The starting design is a 63-residue minibinder aimed at an endonuclease-reverse transcriptase from Ditrysia, possibly a single domain of it.

Target sequence: MQKQTAELTNTIMDKIEEKLKPIVEENNILKLKIKNLENKVELLERDKKSNNIIIHGLHEEETSKLQLLKNVKKRILDELHIRIETVEINKIHRTGHSKKGDKPRPILISLVSGLKKREIIKNKKKLKE

Starting design: LSRYEIADLFQDYLRRKGFPGYDVIFLPPPPKSPEEEEKLLKELFEEMEEVIKELIEELEESE

Folding the sequences together gives this model.
């Protein structure tokens, strides 16, 4: 009586454990997949925000952001033969708080579209000459 | 070093610092001598450190 009850209990527990093991394994696999997807989503979100260009070496002749924009558009047209419209620019400014010397401060530009950025990268090779 | 190669060094530096979405355009004429090149690279490194400080500050503000 006691021996048969213990054997039945062990058999039931073995069957439960056998059924649970694949569920636990699948849960662990799903957790890894979720982590990988979260990482991929983060990379895609970062890539969406990665439409940035830094221009070095444009003299600080501007007296306003509007003038800075005009100067940059002209220089990029002249050097890279790319026309950039004002609506294509999300953000444009000189880095830092104030000019510290004779060296021009780099210009940070955020573009609206990755298509325009890719066009700029393609034509940037003209600067090899 | 050409203007393209100088810009590529900046881009690689930015990528290593955690900013892979920035492309650099270098407009000044390339250095004419190894001495000018060394001076230019030292100055550019210092300027890039200032740029990185600003980018980090922007990230902290966007939290």
């Amino acid at each position: 009586m006691q021996k048969q009850t213990a054997e039945l209990t062990n058999t039931i527990m073995d069957k439960i454990e056998e059924k649970l093991k694949p569920i636990v394994e699948e849960n662990n696999i799903l957790k890894l997949k979720i982590k990988n997807l979260e990482n991929k989503v983060e990379l895609l979100e970062r890539d969406k925000k990665s439409n940035n260009i830094i221009i070095h070496g444009l003299h600080e002749e501007e007296t306003s952001k509007l003038q800075l924009l005009k100067n940059v558009k002209k220089r990029i047209l002249d050097e890279l033969h790319i026309r950039i419209e004002t609506v294509e620019i999300n953000k444009i400014h000189r880095t830092g708080h104030s000019k510290k010397g004779d060296k021009p401060r780099p210009i940070l530009i955020s573009l609206v579209s990755g298509l325009k950025k890719r066009e700029i990268i393609k034509n940037k090779k003209k600067l090899k000459e | 070093l050409s203007r393209y190669e100088i810009a590529d060094l900046f881009q690689d530096y930015l990528r290593r610092k955690g900013f892979p979405g920035y492309d650099v355009i270098f407009l000044p004429p390339p250095p004419k001598s190894p001495e000018e090149e060394e001076k230019l690279l030292k100055e550019l490194f210092e300027e890039m450190e200032e740029v990185i400080k600003e980018l980090i500050e922007e990230l902290e503000e966007s939290e």

All structures and binding effects here are model predictions, so experiments might show something different.

The binder's short strand, Asp23 to Phe26, pairs backbone to backbone with the target strand running from Asn52 to His56. The binder's first helix sits by target Lys124 and Lys128, while its second reaches target His93, Lys103 and Pro106. Each variant is made from the best design so far and compared with it.

Binder Gly21, in the loop before the strand, makes backbone hydrogen bonds to target Asn52 and Lys117. Is the G21Y variant predicted to be the better binder?

Result: Yes, predicted better, and the swap is kept. Tyr21 gives up the Asn52 bond but lies against target Leu44, Asp47 and Lys48, and binder Pro20 now meets that leucine too. The ring probably covers helix surface that glycine leaves bare.

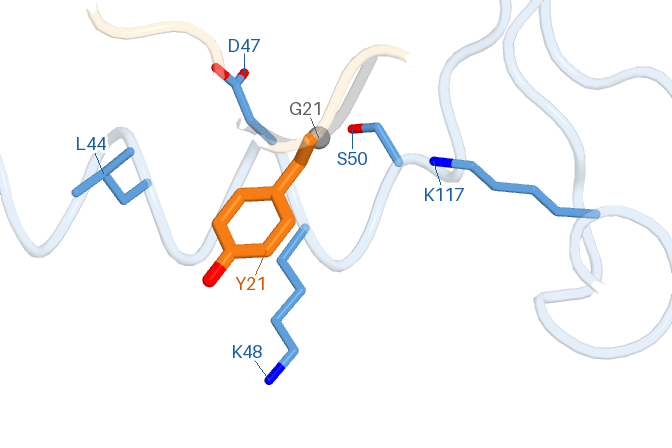
G21Y is shown with the old side chain in gray, the new one in orange, and target residues including Leu44, Asp47, Lys48 and Lys117 in blue. In every panel, a dashed line is a polar contact in that particular model; a bond that most other predictions lack is treated as absent in the text.

In the binder's second helix, Leu44 grazes target His56, and Glu47 brushes target His56, Lys103, Pro104 and Pro106. If a variant with L44A and E47Q were built, would it be expected to beat the best design so far?

Result: Most likely, yes, and both swaps are kept. Ala44 still only grazes His56, whereas Gln47 hydrogen-bonds to His56 and the Pro104 backbone and rests on Pro106. An amide can donate hydrogen bonds that a carboxylate cannot, which may help, but neither swap is tested alone.

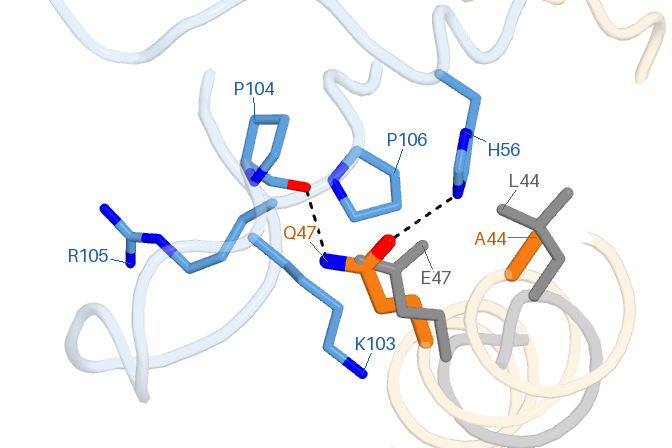
L44A and E47Q are shown with target His56 and Lys103 to Pro106.

Binder Glu57, on the same helix, has no lasting contact with the target. Which is predicted to bind more tightly, the E57K variant or the best design so far?

Result: Neither; they look equivalent, so Glu57 stays. Lys57 also finds no partner, which probably explains why reversing the charge matters little.

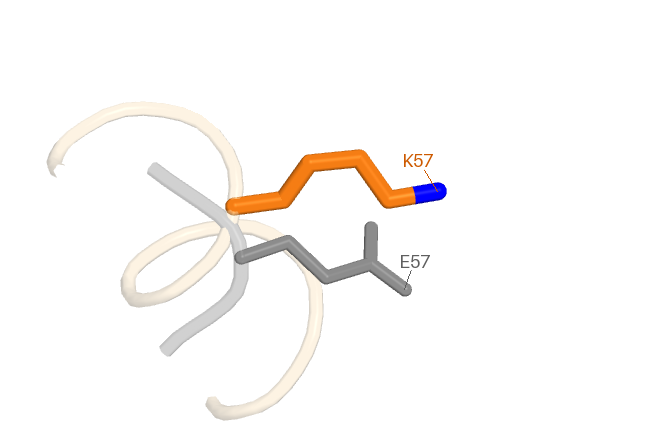
E57K is shown with no target residue near enough to draw.

Binder Phe26, in the strand, rests against target His56. Does F26Q hurt predicted binding?

Result: Yes, it hurts badly, and the swap is dropped. Gln26 still touches His56 and even hydrogen-bonds to it. That bond is apparently a poor substitute for a broad nonpolar ring.

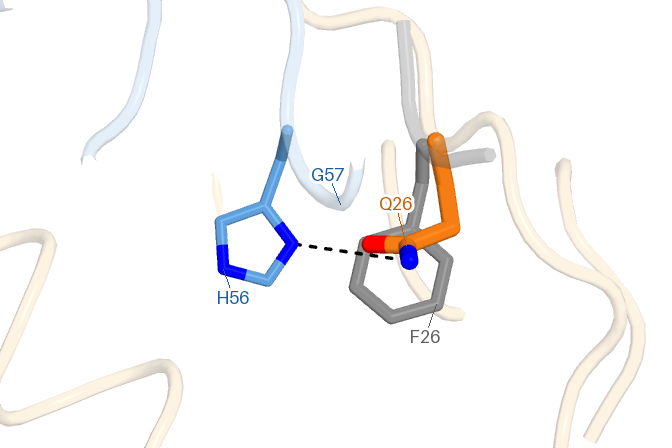
F26Q is shown with target His56 and Gly57.

Binder Tyr21 covers target Leu44, Asp47 and Lys48. Is the Y21D variant predicted to bind better?

Result: No, predicted worse. Of those residues, Asp21 reaches only Lys48, and binder Pro20 loses target Leu44. The likely costs are less packing and a negative charge near target Asp47.

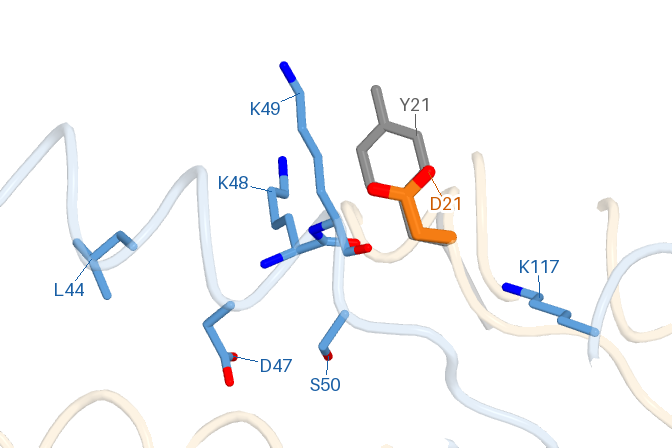
Y21D is shown with target Leu44, Asp47, Lys48 and Lys117.

Binder Leu59, late in the second helix, touches target Leu43. Would an L59V variant be expected to outdo the best design so far?

Result: Probably not; they would be even, and Leu59 stays. Val59 still reaches Leu43, so a smaller nonpolar side chain seems sufficient.

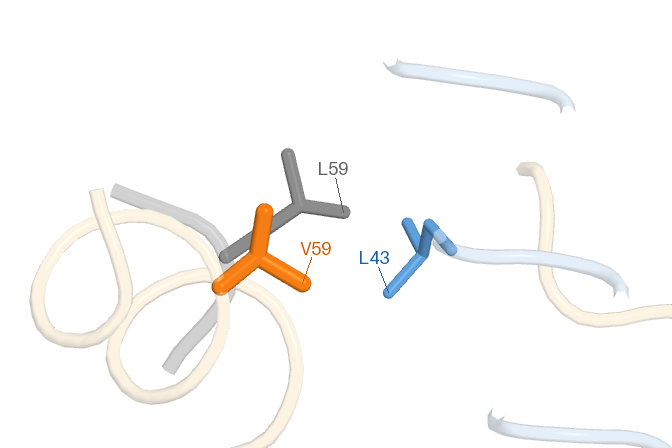
L59V is shown with target Leu43.

Just past the strand, binder Leu27 nestles among target Ile55, Gly57, Leu58 and Arg75 and bonds to the His56 backbone. Binder Glu43, in the second helix, leans on target Lys103. Which is predicted to bind more tightly, a variant with L27E and E43I or the best design so far?

Result: The best design so far, by a wide margin. The variant cannot be placed reliably on the target, so its contacts are unknown. A charge in the leucine's largely nonpolar niche is a plausible cause, though E43I may contribute.

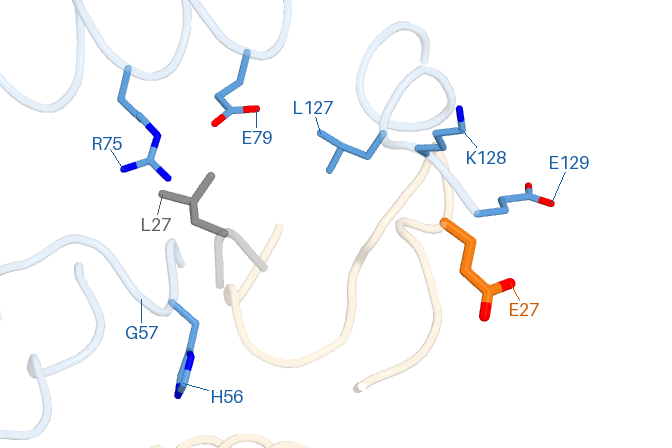
L27E is laid onto the earlier design's pose, near target His56, Gly57, Arg75 and Glu79.

Binder Asp23 pairs with the backbone of target Asn52 and Ile54, touches Ile121 and forms a salt bridge with Lys117. Does D23L weaken modelled binding?

Result: No, it is essentially unchanged, and Asp23 stays. Leu23 keeps the backbone pairing and adds contact with target Ile53, Ile120 and Lys124. The extra packing may offset the lost salt bridge.

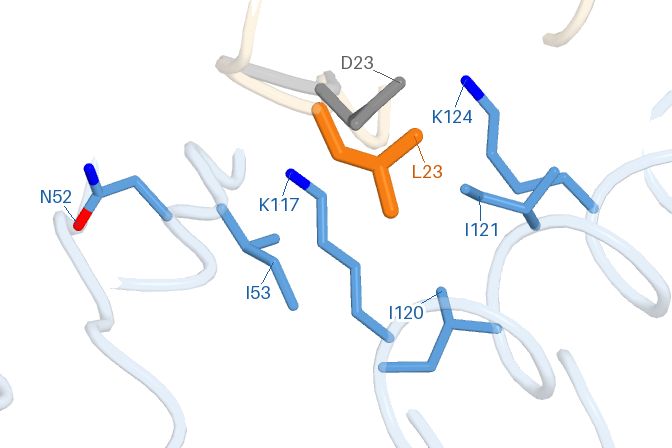
D23L is shown with target Ile53, Lys117, Ile120 and Ile121.

Glu63, at the binder's C-terminus, has no stable hold on the target. Is the E63D variant predicted to be the better binder?

Result: No, predicted comparable, so it is set aside. Asp63 is just as unengaged and carries the same charge, so presumably little changes.

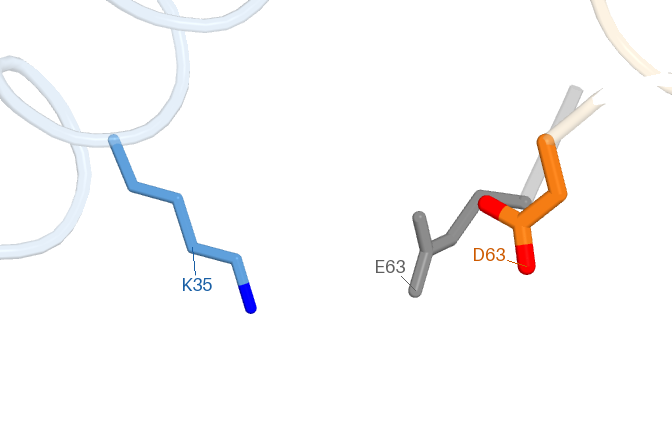
E63D is shown with target Lys35.

Binder Asp23 uses its backbone to hold target Asn52 and Ile54. If built, would the D23P variant be expected to beat the best design so far?

Result: Probably not; it would fall short. Pro23 keeps the Ile54 bond but loses the Asn52 bond and the salt bridge, and binder Pro20 and Tyr21 slip off target Leu44. Since leucine is tolerated, the likely cause is proline's rigid backbone and missing amide hydrogen rather than the lost charge.

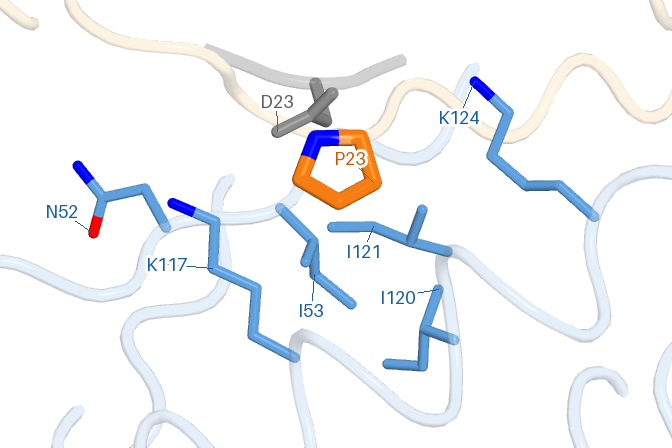
D23P is shown with target Asn52, Ile53, Lys117 and Ile121.

The ring of binder Tyr21 lies on target Leu44, Asp47 and Lys48. Compare the Y21W variant with the best design so far: which has the tighter predicted binding?

Result: The best design so far does. Trp21 touches the same residues and adds a hydrogen bond to Asp47, but binder Pro20 loses target Leu44. The larger ring may unsettle the loop, though the contacts do not clearly explain the decline.

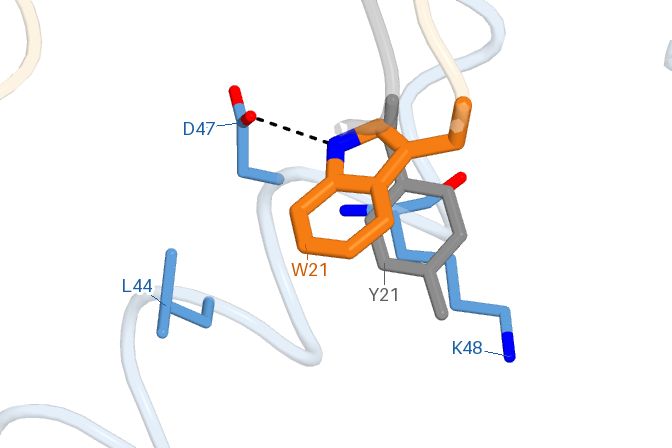
Y21W is shown with target Leu44, Asp47 and Lys48.

Binder Leu27 fits against target Ile55, Gly57, Leu58 and Arg75. Does L27H hurt predicted binding?

Result: Yes, severely. No trustworthy bound arrangement emerges. This swap isolates position 27 and suggests that a flat, polar ring suits the niche much less than leucine does.

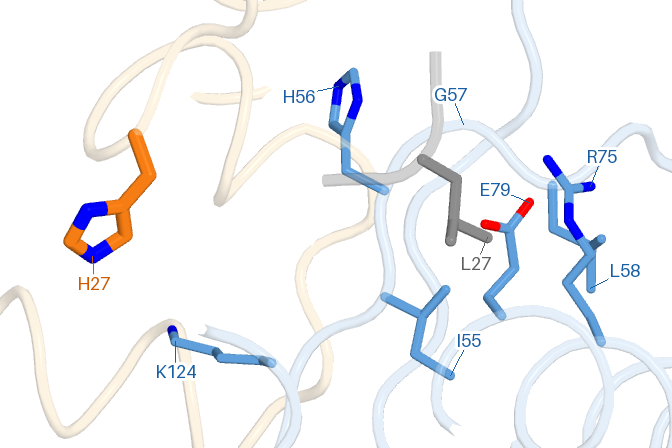
L27H is laid onto the earlier design's pose, near target Ile55, Gly57, Leu58 and Arg75.

Binder Tyr22, in the loop, hydrogen-bonds to target Asp47 and touches Asn52, Ile54 and Leu108, while binder Glu63 has no regular partner. Would a variant with Y22R and E63F be expected to beat the best design so far?

Result: Probably not; it would fall far short, and its position on the target is uncertain. Putting a charge against Ile54 and Leu108 is the likelier culprit, but the two swaps are not separated.

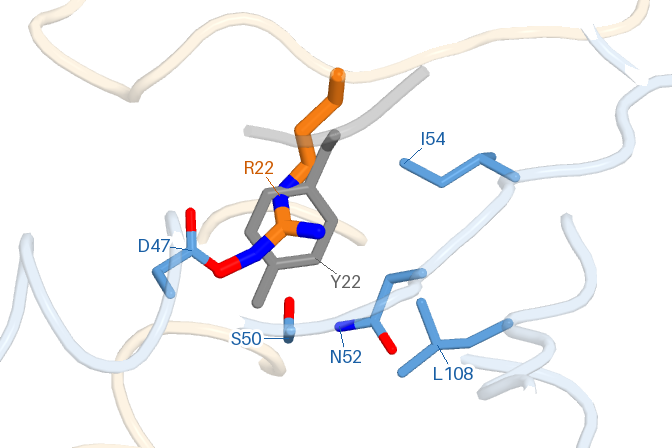
Y22R is shown with target Asp47, Asn52, Ile54 and Leu108.

In mid-strand, binder Ile25 touches target Ile53 and pairs with the backbone of Ile54 and His56. Which is modelled to bind more tightly, the I25F variant or the best design so far?

Result: The best design so far, by a long way. Phe25 keeps the pairing and also reaches target Ile55, Leu80, Ile120 and Lys124, but binder Arg3 and Tyr4 lose some of their contacts. The ring may be too bulky, shifting the binder's first helix.

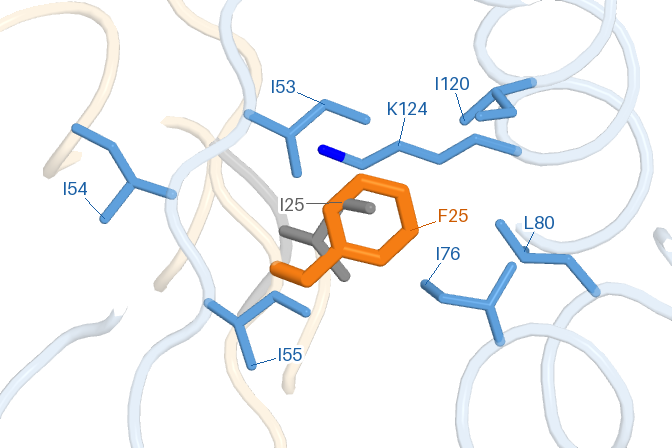
I25F is shown with target Ile53, Ile55, Leu80, Ile120 and Lys124.

Binder Phe10, in the first helix, makes no consistent contact with the target. Is the F10L variant predicted to bind better?

Result: Yes, predicted better, and the swap is kept. Binder Leu10 and Met48 both settle against target His56, and binder Tyr4 gains target Leu127, although binder Gln47 loses its His56 hydrogen bond. The smaller side chain may let the binder close more snugly around the histidine.

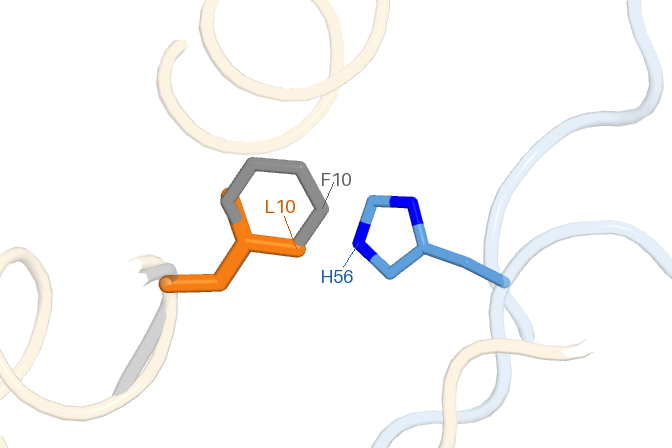
F10L is shown with target His56.

The side chain of binder Asp23 lies on target Ile121 and pairs its charge with Lys117. Does D23V harm computed binding?

Result: No, it is essentially unchanged, so Asp23 remains. Val23 keeps the backbone bonds and picks up target Ile53. As with leucine, the salt bridge appears replaceable while the strands stay paired.

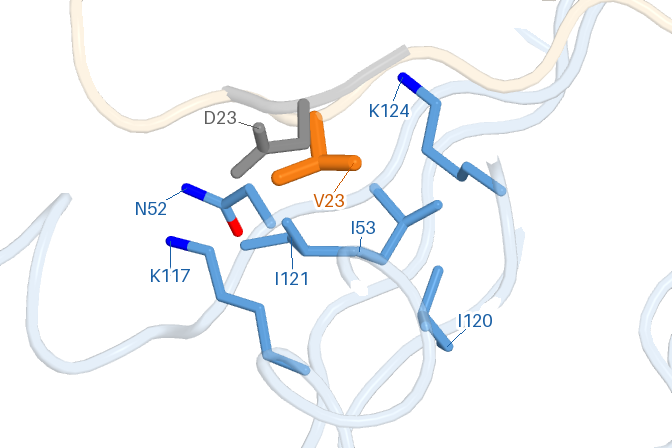
D23V is shown with target Asn52, Ile53, Lys117 and Ile121.

Binder Tyr21 rests on target Leu44, Asp47 and Lys48, and binder Ile25 meets target Ile53 and Ile55 within the paired strands. Is a variant with Y21G and I25P predicted to be the better binder?

Result: No, predicted far worse, with no dependable placement on the target. Glycine undoes an earlier gain and proline cannot donate a backbone hydrogen bond, so both may contribute.

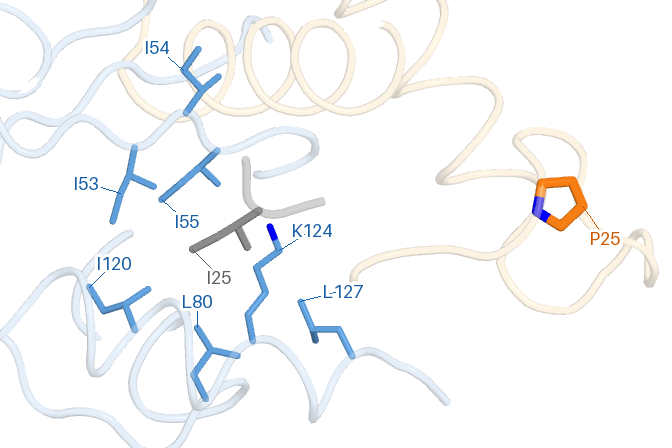
I25P is laid onto the earlier design's pose, near target Ile53, Ile54 and Ile55.

Binder Pro28, in the loop after the strand, touches target Gly57. Would a P28I variant be expected to surpass the best design so far?

Result: Probably not; they would be even, and Pro28 stays. Ile28 makes the same contact, suggesting that proline's ring is not essential here.

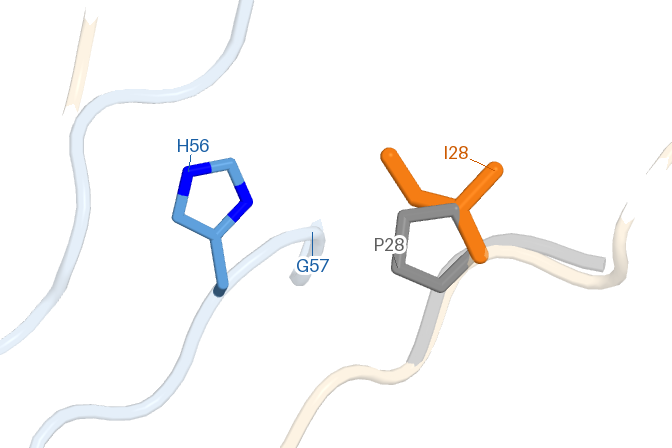
P28I is shown with target His56 and Gly57.

Binder Tyr4, in the first helix, lies against target Lys124, Lys125, Leu127 and Lys128 and bonds to the Leu127 backbone. Which is predicted to bind more tightly, the Y4N variant or the best design so far?

Result: Neither; they look equivalent, and Tyr4 stays. Asn4 retains only Lys124, and binder Ser2 loses target Lys128. The contacts do not explain the tie, though this lysine-rich edge may simply contribute little.

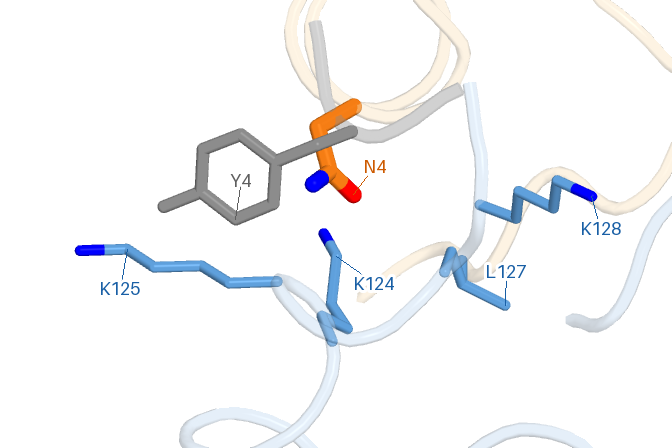
Y4N is shown with target Lys124, Lys125, Leu127 and Lys128.

The best design overall carries F10L, G21Y, L44A and E47Q. It is predicted to bind far better than the start, and its interface is modelled with confidence.

Final design: LSRYEIADLLQDYLRRKGFPYYDVIFLPPPPKSPEEEEKLLKEAFEQMEEVIKELIEELEESE

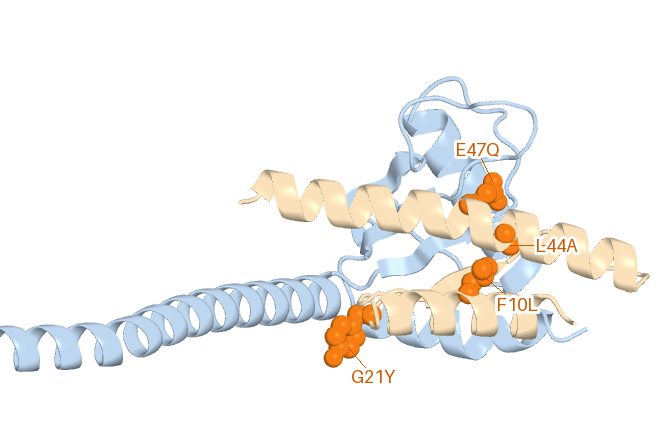
The whole final complex is shown with the target in pale blue, the binder in pale orange and the side chains that differ from the start as orange spheres.

For this target, the predictions favor a binder strand paired with target Asn52 to His56 and supported by closely fitting side chains. Binder position 21 does best with tyrosine against the target helix, 25 with isoleucine against target Ile53 and Ile55, 26 with phenylalanine on target His56, and 27 with leucine beside target Ile55 and Leu58. Leucine at binder position 10 adds packing around the same histidine. Binder Tyr22 and the Ala44 and Gln47 pair are also favored, though only on the evidence of combined swaps.

Binder position 23 accepts aspartate, leucine or valine, and positions 4, 28, 57, 59 and 63 tolerate the single swaps tried. The predictions argue against proline in the binder's strand, polar replacements at 26 and 27, glycine or aspartate at 21, and bulkier side chains at 21 or 25, even when they add contacts.